# Shaping a minibinder against a cupin domain

A loop histidine stands out at this site on the (S)-ureidoglycine aminohydrolase cupin domain-containing protein from Pucciniomycotina. In the starting design, a 93-residue minibinder, it meets a glutamine, a phenylalanine and an arginine at once.

Target sequence: MPGLELAKDAVHQHKLTTLTATAAIDDVFASDDAVKPISGGVFTVTAGDDLLKYTYHYDELKVILEGTIVLEDADSGNKLEATAGDIINIKKGTTVIFSSPDAGRAFYVGQRKLRDF

Starting binder: SKAALEAEATYYKQAENYNKDQLDFSQGHLKKLQAEYKATGGGKGAALIAFFIRMTKKRIKQFKKDIKLYKEKHLKTAAKAAGKKFNPAAVNQ

Here is the predicted structure of the unmutated complex.
């Protein structure tokens, strides 16, 4: 079904679910495609010791909206410090350790079904 | 039309293959998560790994269901395009 939908100020207003004490996430919208689904949502990281380590079973693009998010590739040790306006390309199969020196907020789109993170 | 049915059958085959790829990836990752869980000895980080194990098992179960679903949709549509009867037994091969 073609059409447009708006979620006003969703990057601040959408209710997120904590995965760890330092990381929270939830999808805002998703496409309904059997082959090439996309899901987009909001991700936050705060400072602390309870870090999220996550392996992507899909490709994802992420843009940092506020603050700082540190992404470490757990296999290579490559570490990216991303701030507002930075875009990150996360390829399927990557294991990322997420942290922040203070706090960070991002919008992402991943090639997966709604909430199949 | 025959061309339209063939395009639809191709789409269902692509959906079947997407789920097969996701299943294969997820089964491999489940083994890694289980090894990591065992290595924790029930200590720090075990609860998070256990959560991802549960999510991955749910994902695997759904991918298996969707493989069967799209294989059936593909076989039905392909048979119709060819003017043949659908054979339900072929879905379970």
């Amino acid at each position: 079904m073609p059409g447009l939908e708006l979620a006003k100020d969703a990057v601040h207003q959408h209710k997120l679910t904590t995965l760890t004490a330092t990381a929270a996430i939830d999808d805002v919208f998703a496409s309904d495609d059997a082959v090439k689904p996309i899901s987009g949502g909001v991700f936050t990281v705060t400072a602390g010791d309870d870090l999220l380590k996550y392996t992507y079973h899909y490709d994802e693009l992420k843009v940092i909206l506020e603050g700082t998010i540190v992404l470490e590739d757990a296999d290579s040790g490559n570490k990216l410090e991303a701030t507002a306006g930075d875009i990150i390309n996360i390829k399927k199969g990557t294991t990322v350790i997420f942290s922040s020196p203070d706090a960070g907020r991002a919008f992402y789109v991943g090639q997966r079904k709604l909430r199949d993170f | 039309s025959k061309a339209a049915l063939e395009a639809e059958a191709t789409y269902y085959k692509q959906a079947e293959n997407y789920n097969k790829d996701q299943l294969d990836f997820s089964q491999g990752h489940l083994k890694k998560l289980q090894a990591e869980y065992k290595a924790t000895g029930g200590g720090k980080g075990a609860a998070l790994i256990a959560f991802f194990i549960r999510m991955t098992k749910k994902r695997i179960k759904q991918f298996k269901k969707d493989i069967k679903l799209y294989k059936e949709k593909h076989l039905k549509t392909a048979a119709k395009a060819a003017g043949k009867k659908f054979n339900p037994a072929a879905v379970n091969q």

Every structure and binding verdict here comes from computation, with no experiment behind it. The binder lays two helices across the target's strands and loops. Each trial mutates the working design, meaning the best one so far. Target residues are labelled as such, and all others belong to the binder.

## Trial 1: F63→D

My read on F63→D is a large predicted gain in affinity. On helix 2, the phenylalanine only grazes target D116, and the aspartate has no lasting partner. Elsewhere, Y11 gains a hydrogen bond to target D33, and N19 gains one to target K113. The benefit may therefore be indirect, through better seating of helix 1. D63 is carried forward.

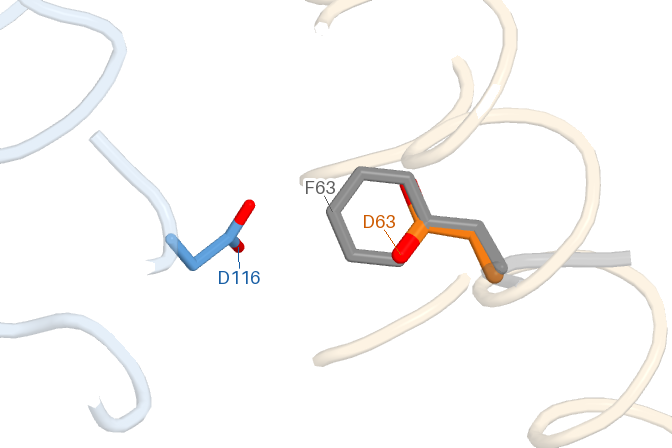
F63→D beside target D116, with the old side chain in gray, the new one in orange and the target residue in blue. Throughout, dashed lines are the polar contacts of just the one model drawn; the text goes by what most predictions agree on, which may be fewer bonds.

## Trial 2: Y11→L

With Y11→L, predicted binding stays about level. This helix 1 tyrosine hydrogen-bonds to target D33 and the backbone of target A34, and rests against target A34 and V35. Leucine keeps none of this. However, A15 and Y18 shift onto target V35 as Q14 leaves it, and Q22 gains a hydrogen bond to target K92, which may compensate. Y11 stays.

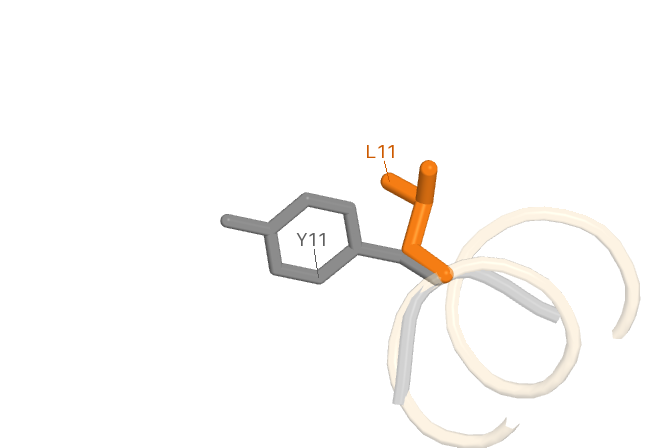
Y11→L, with the old binder laid onto the new pose and no target residue near enough to draw.

## Trial 3: Y11→N

The Y11→N variant is predicted to be roughly on par with the working design. Asparagine is polar but short, and it too loses the tyrosine's contacts. Again A15 moves to target V35 and Q22 reaches target K92, while M55 settles against target D116. The interface apparently can rearrange around this loss, but the mutation is not kept.

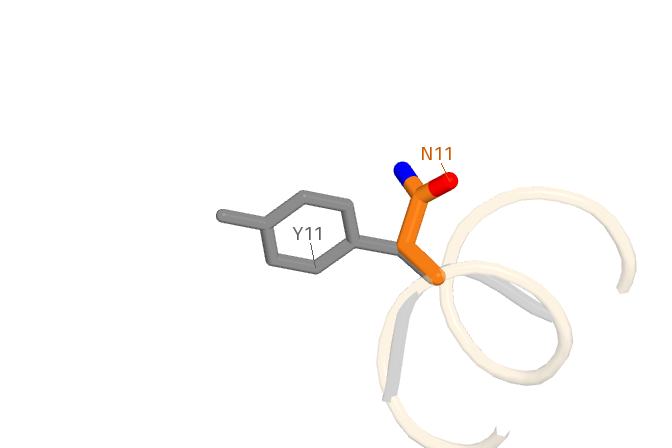
Y11→N, with the old binder overlaid on the new pose and no target residue within drawing range.

## Trial 4: D21→E/R59→M

With D21→E/R59→M in place, modelled engagement is far worse than with the working design. D21, on helix 1, only brushes target K92. R59, on helix 2, hydrogen-bonds to target H57 and the backbone of target F117, and forms a salt bridge with target D116. Methionine cannot supply that chemistry, making it the likelier culprit, but the mutations come together and the variant cannot be placed reliably. Both are dropped.

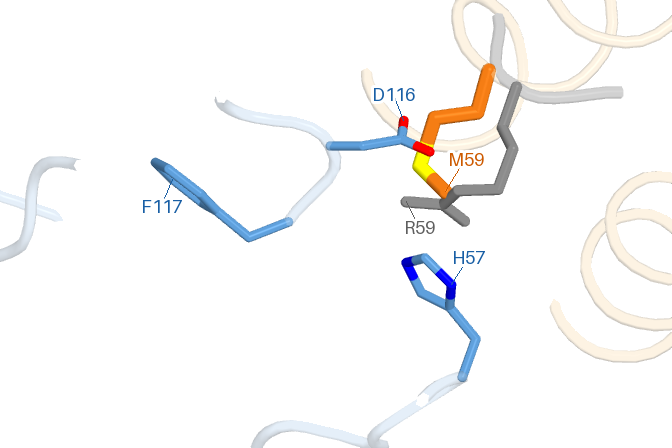
R59→M with target H57, D116 and F117.

## Trial 5: Y11→H

The predicted interaction suffers with Y11→H. Histidine retains a ring but loses the tyrosine's contacts, and Q14, A15 and Y18 lose their packing too. Q22 again reaches target K92, yet A15 finds no replacement contact on target V35. That may separate histidine from leucine and asparagine. Y11 remains.

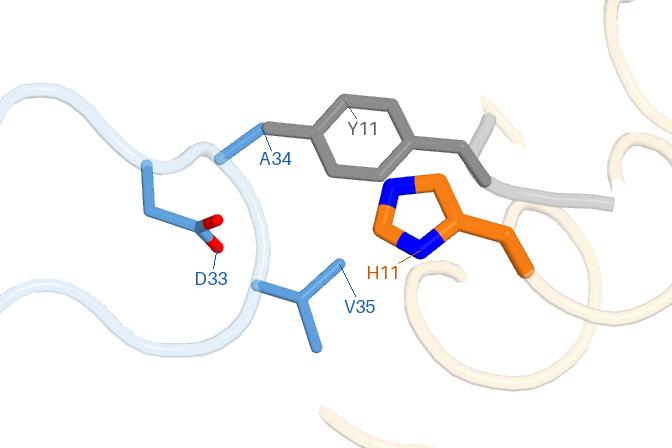
Y11→H with target D33, A34 and V35.

## Trial 6: A15→T/M55→I

I read A15→T/M55→I as a large loss in predicted affinity. On helix 1, threonine trades alanine's contact with target A34 for target V35, and Y11 loses both hydrogen bonds. Position 55, on helix 2, skims the target before and after. The branched threonine may disturb a close fit, although its effect is not isolated. Neither mutation is kept.

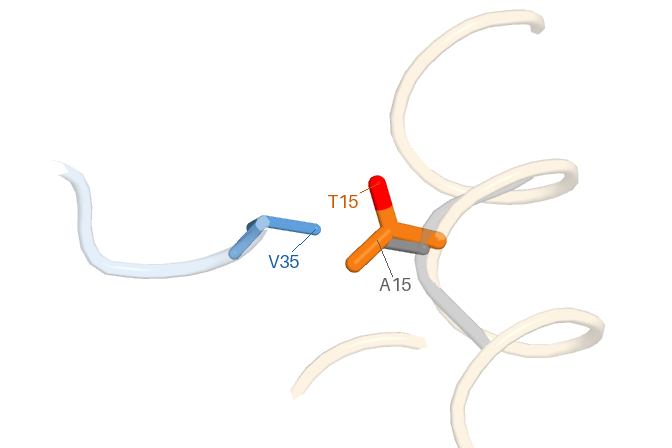
A15→T with target V35, the old binder laid onto the new pose.

## Trial 7: Q14→M/G45→S

Computed binding drops sharply with Q14→M/G45→S. On helix 1, methionine lies against target V35 just as glutamine does, while loop position 45 has no stable target contact either way. The contacts do not explain this result. Glycine may permit a turn that serine resists, but that is conjecture. Both mutations are discarded.

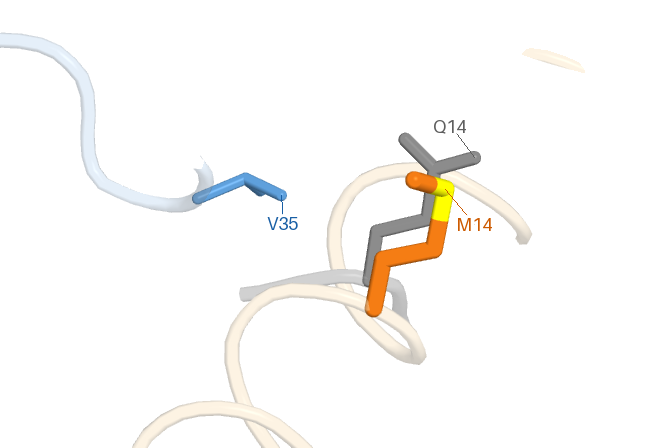
Q14→M with target V35.

## Trial 8: L48→N

The L48→N variant is predicted to bind more tightly than the working design. This helix 2 position exchanges packing against target T20 for a hydrogen bond to target D50. F25 also gains contact with target T55, and M55 with target F117. A small amide plausibly suits the acidic loop residue better than a hydrocarbon does. N48 joins the working design.

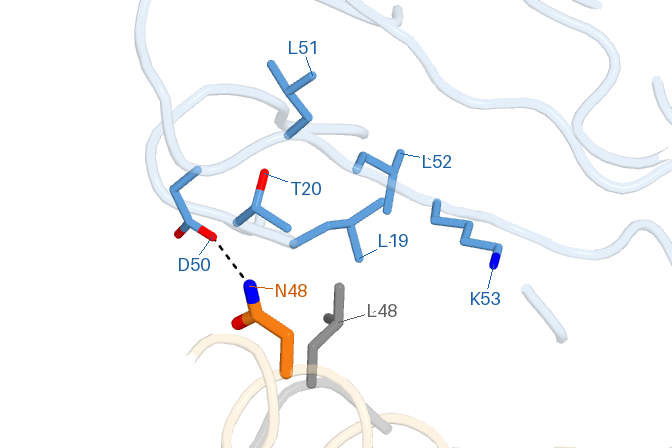
L48→N with target L19, T20, D50, L51, L52 and K53.

## Trial 9: Y11→E

With Y11→E in place, the target is predicted to be engaged less well. The tyrosine's hydrogen bonds and packing give way to a glancing touch on target V35, and nothing new compensates. A negative charge near target D33 may also be unwelcome. Y11 is retained.

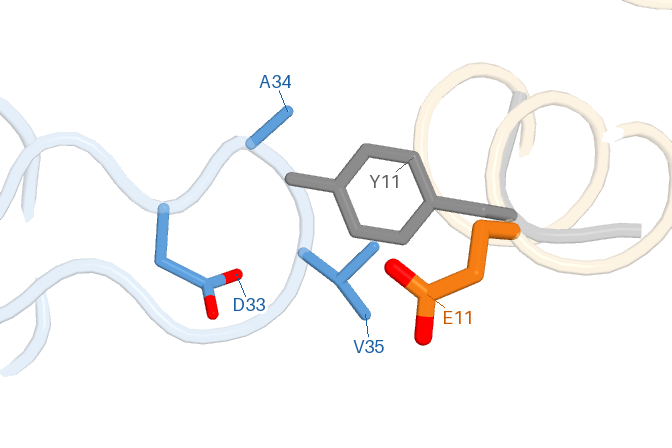
Y11→E with target D33, A34 and V35.

## Trial 10: Q22→R/N48→G

The modelled interaction suffers badly with Q22→R/N48→G. Q22, on helix 1, hydrogen-bonds to both the side chain and backbone of target H57; arginine instead forms a salt bridge with target D116. Glycine gives up the bond to target D50, and N19 loses its bond to target K113. One new charge pair apparently cannot repay these losses, though the blame cannot be divided. Neither mutation stays.

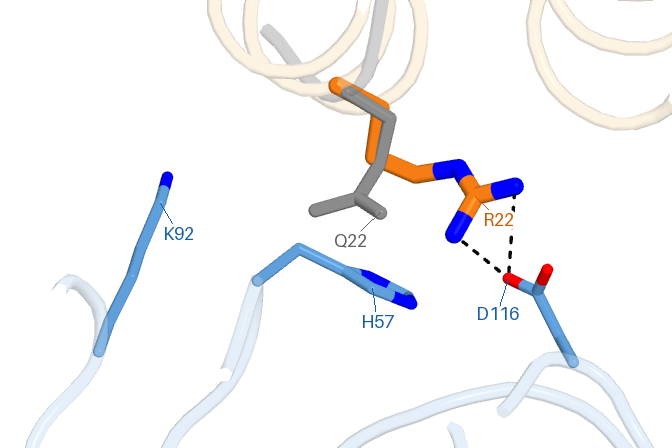
Q22→R with target H57, K92 and D116.

## Trial 11: Y18→W

My read on Y18→W is a predicted loss in affinity. The helix 1 tyrosine rests against target P37, a common pairing of an aromatic ring with proline. Tryptophan preserves this and adds target V35, so the contacts offer no clear cause. Its larger ring may fit awkwardly. Y18 stays.

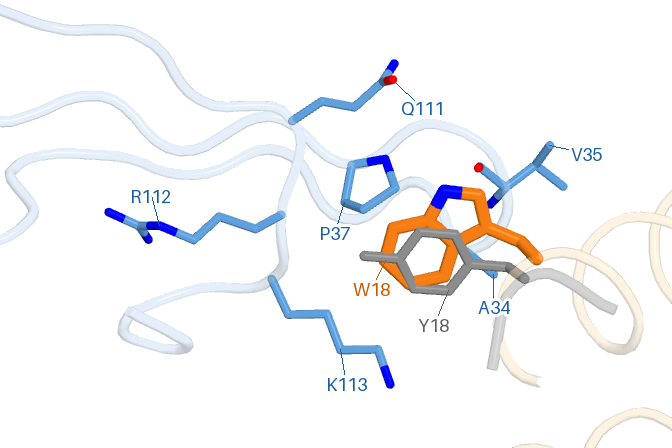
Y18→W with target A34, V35, P37, Q111, R112 and K113.

## Trial 12: N19→A

Expected binding is essentially unchanged by N19→A. Alanine removes helix 1's hydrogen bond to target K113 and puts nothing in its place. That bond seems to add little, perhaps because water serves a lysine about as well. The working design keeps N19.

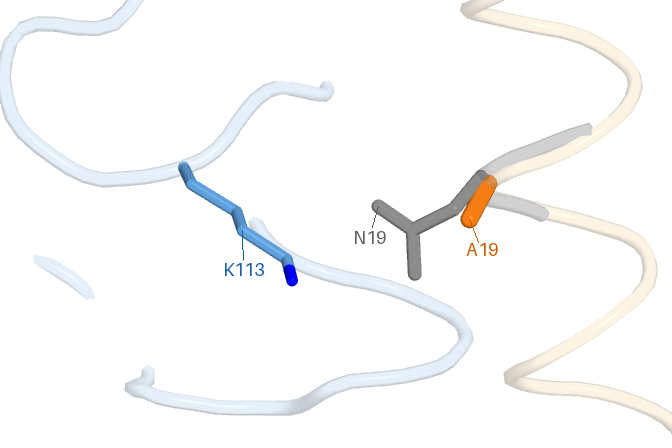
N19→A with target K113.

## Trial 13: Y70→F

The Y70→F variant is computed to bind about as tightly as the working design. Either ring on helix 2 lies against target A34, suggesting that this contact needs no hydroxyl. With no gain, Y70 remains.

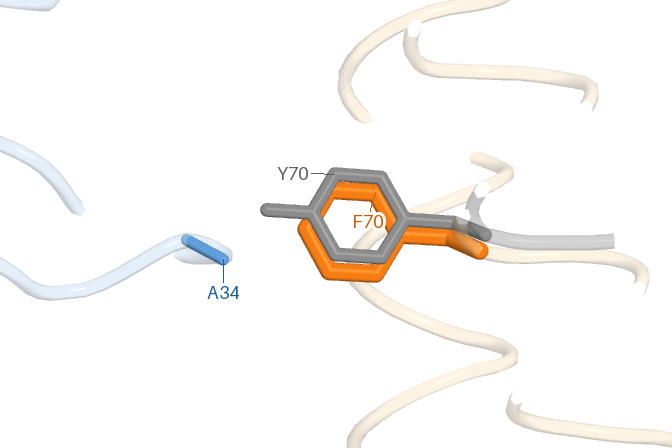
Y70→F with target A34.

## Trial 14: N48→Y

With N48→Y in place, predicted engagement is worse. Tyrosine gives up the hydrogen bond to target D50, instead touching target T20 and bonding to the backbone of target K53. Both leucine and tyrosine reach target T20 and trail asparagine, suggesting that a compact partner for target D50 is worth more. N48 is kept.

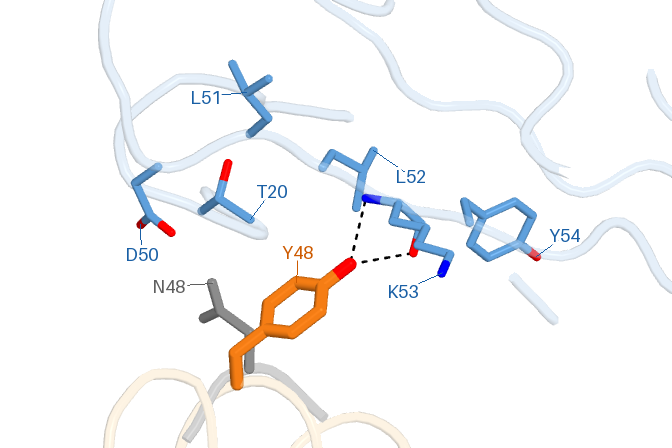
N48→Y with target T20, D50, L51, L52, K53 and Y54.

## Trial 15: H29→W/D66→Q

The predicted interaction suffers greatly with H29→W/D66→Q. Beforehand, H29 on helix 1 touches target T55, and D66 on helix 2 forms a salt bridge with target K113. The variant yields no trustworthy arrangement, so its contacts are unknown. Added bulk, lost charge or both could be responsible. The pair is dropped.

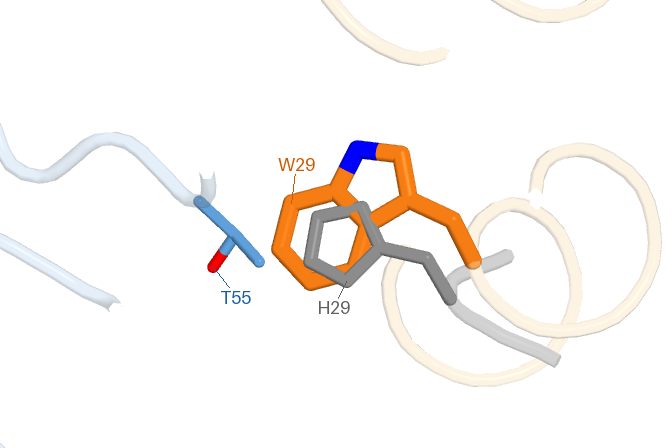
H29→W with target T55.

## Trial 16: F51→M/Q62→R

I read F51→M/Q62→R as a gain in predicted affinity. Both positions lie on helix 2. Methionine loosens the phenylalanine's contact with target L19. Where Q62 has no steady partner, arginine lies against target D116 and forms a salt bridge with it, despite approaching the positive target K113. The bridge plausibly outweighs that repulsion, but neither mutation is tested alone. Both are carried forward.

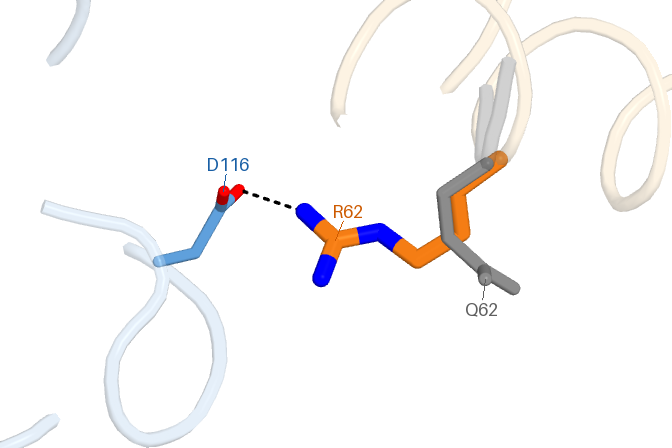
Q62→R with target D116.

## Trial 17: A15→I

Modelled binding goes down with A15→I. Isoleucine keeps alanine's contact with target A34 and adds target V35, but Y11 loses both hydrogen bonds and its packing against target A34. This echoes the threonine variant, suggesting that a branched side chain here unseats helix 1. A15 stays.

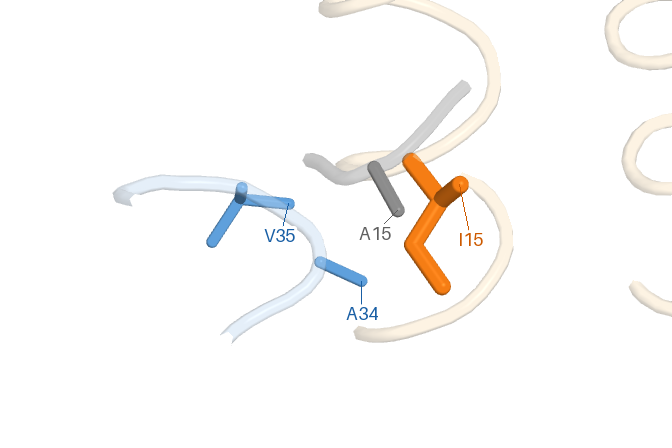
A15→I with target A34 and V35.

## Trial 18: R59→K

The R59→K variant is predicted to bind more loosely than the working design. Lysine retains the packing and the salt bridge with target D116, but loses the hydrogen bonds to target H57 and the backbone of target D116 and F117. R62 also stops packing against target D116, which now lies near the like-charged D63. Charge alone seems insufficient without arginine's fan of hydrogen-bond donors. R59 remains.

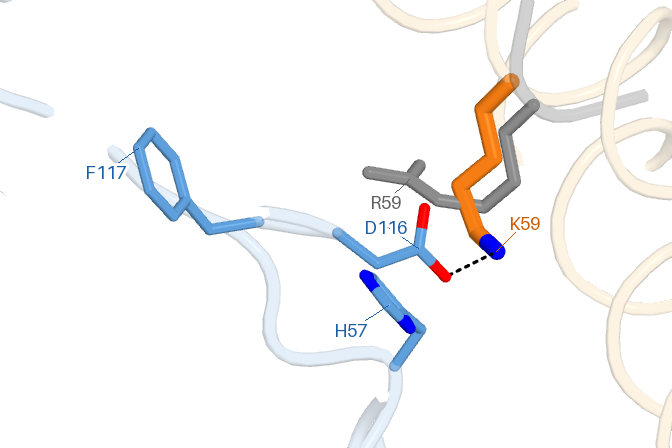
R59→K with target H57, D116 and F117.

## The resulting design

The best design comes from trial 16 and carries L48→N/F51→M/Q62→R/F63→D. Its predicted binding is far better than the starting design's, and its interface is modelled with confidence.

Final binder: SKAALEAEATYYKQAENYNKDQLDFSQGHLKKLQAEYKATGGGKGAANIAMFIRMTKKRIKRDKKDIKLYKEKHLKTAAKAAGKKFNPAAVNQ

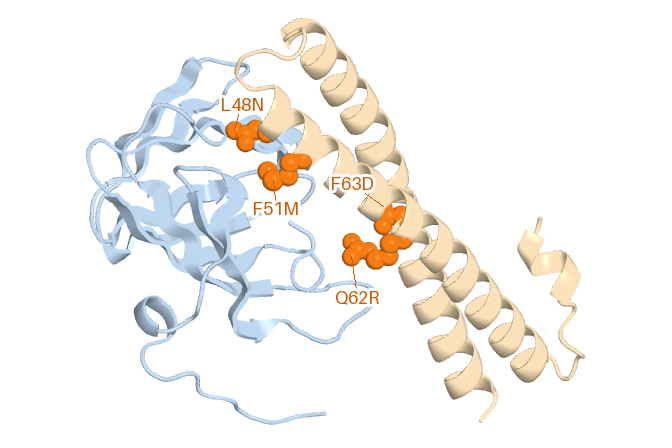
The whole final complex, with the target in pale blue, the binder in pale orange and side chains that differ from the start as orange spheres.

## What this target wants

The predictions favor a polar network around target H57, D116 and F117, with arginine at binder position 59 in preference to lysine. Q22 and R62 extend that network and D66 pairs with target K113, though the evidence for these three, as for H29 and M51, comes from paired mutations. They also favor a compact hydrogen-bond donor at 48, facing target D50, and aspartate over phenylalanine at 63.

Along the target loop from D33 to P37, the models prefer a small residue at 15 and tyrosine over tryptophan at 18. Position 11 accepts tyrosine, leucine or asparagine, while the amide at 19 and the hydroxyl at 70 appear dispensable. F25 covers target T55 to H57, K92 and G93, and F52 meets target L52 and Y54, but neither ring is tested by mutation.

The predictions argue against histidine or glutamate at 11, and against added bulk at 15, 18 or 48, even when it brings new contacts. They also urge caution at Q14 and G45, whose joint replacement costs much predicted affinity without any visible loss of contact.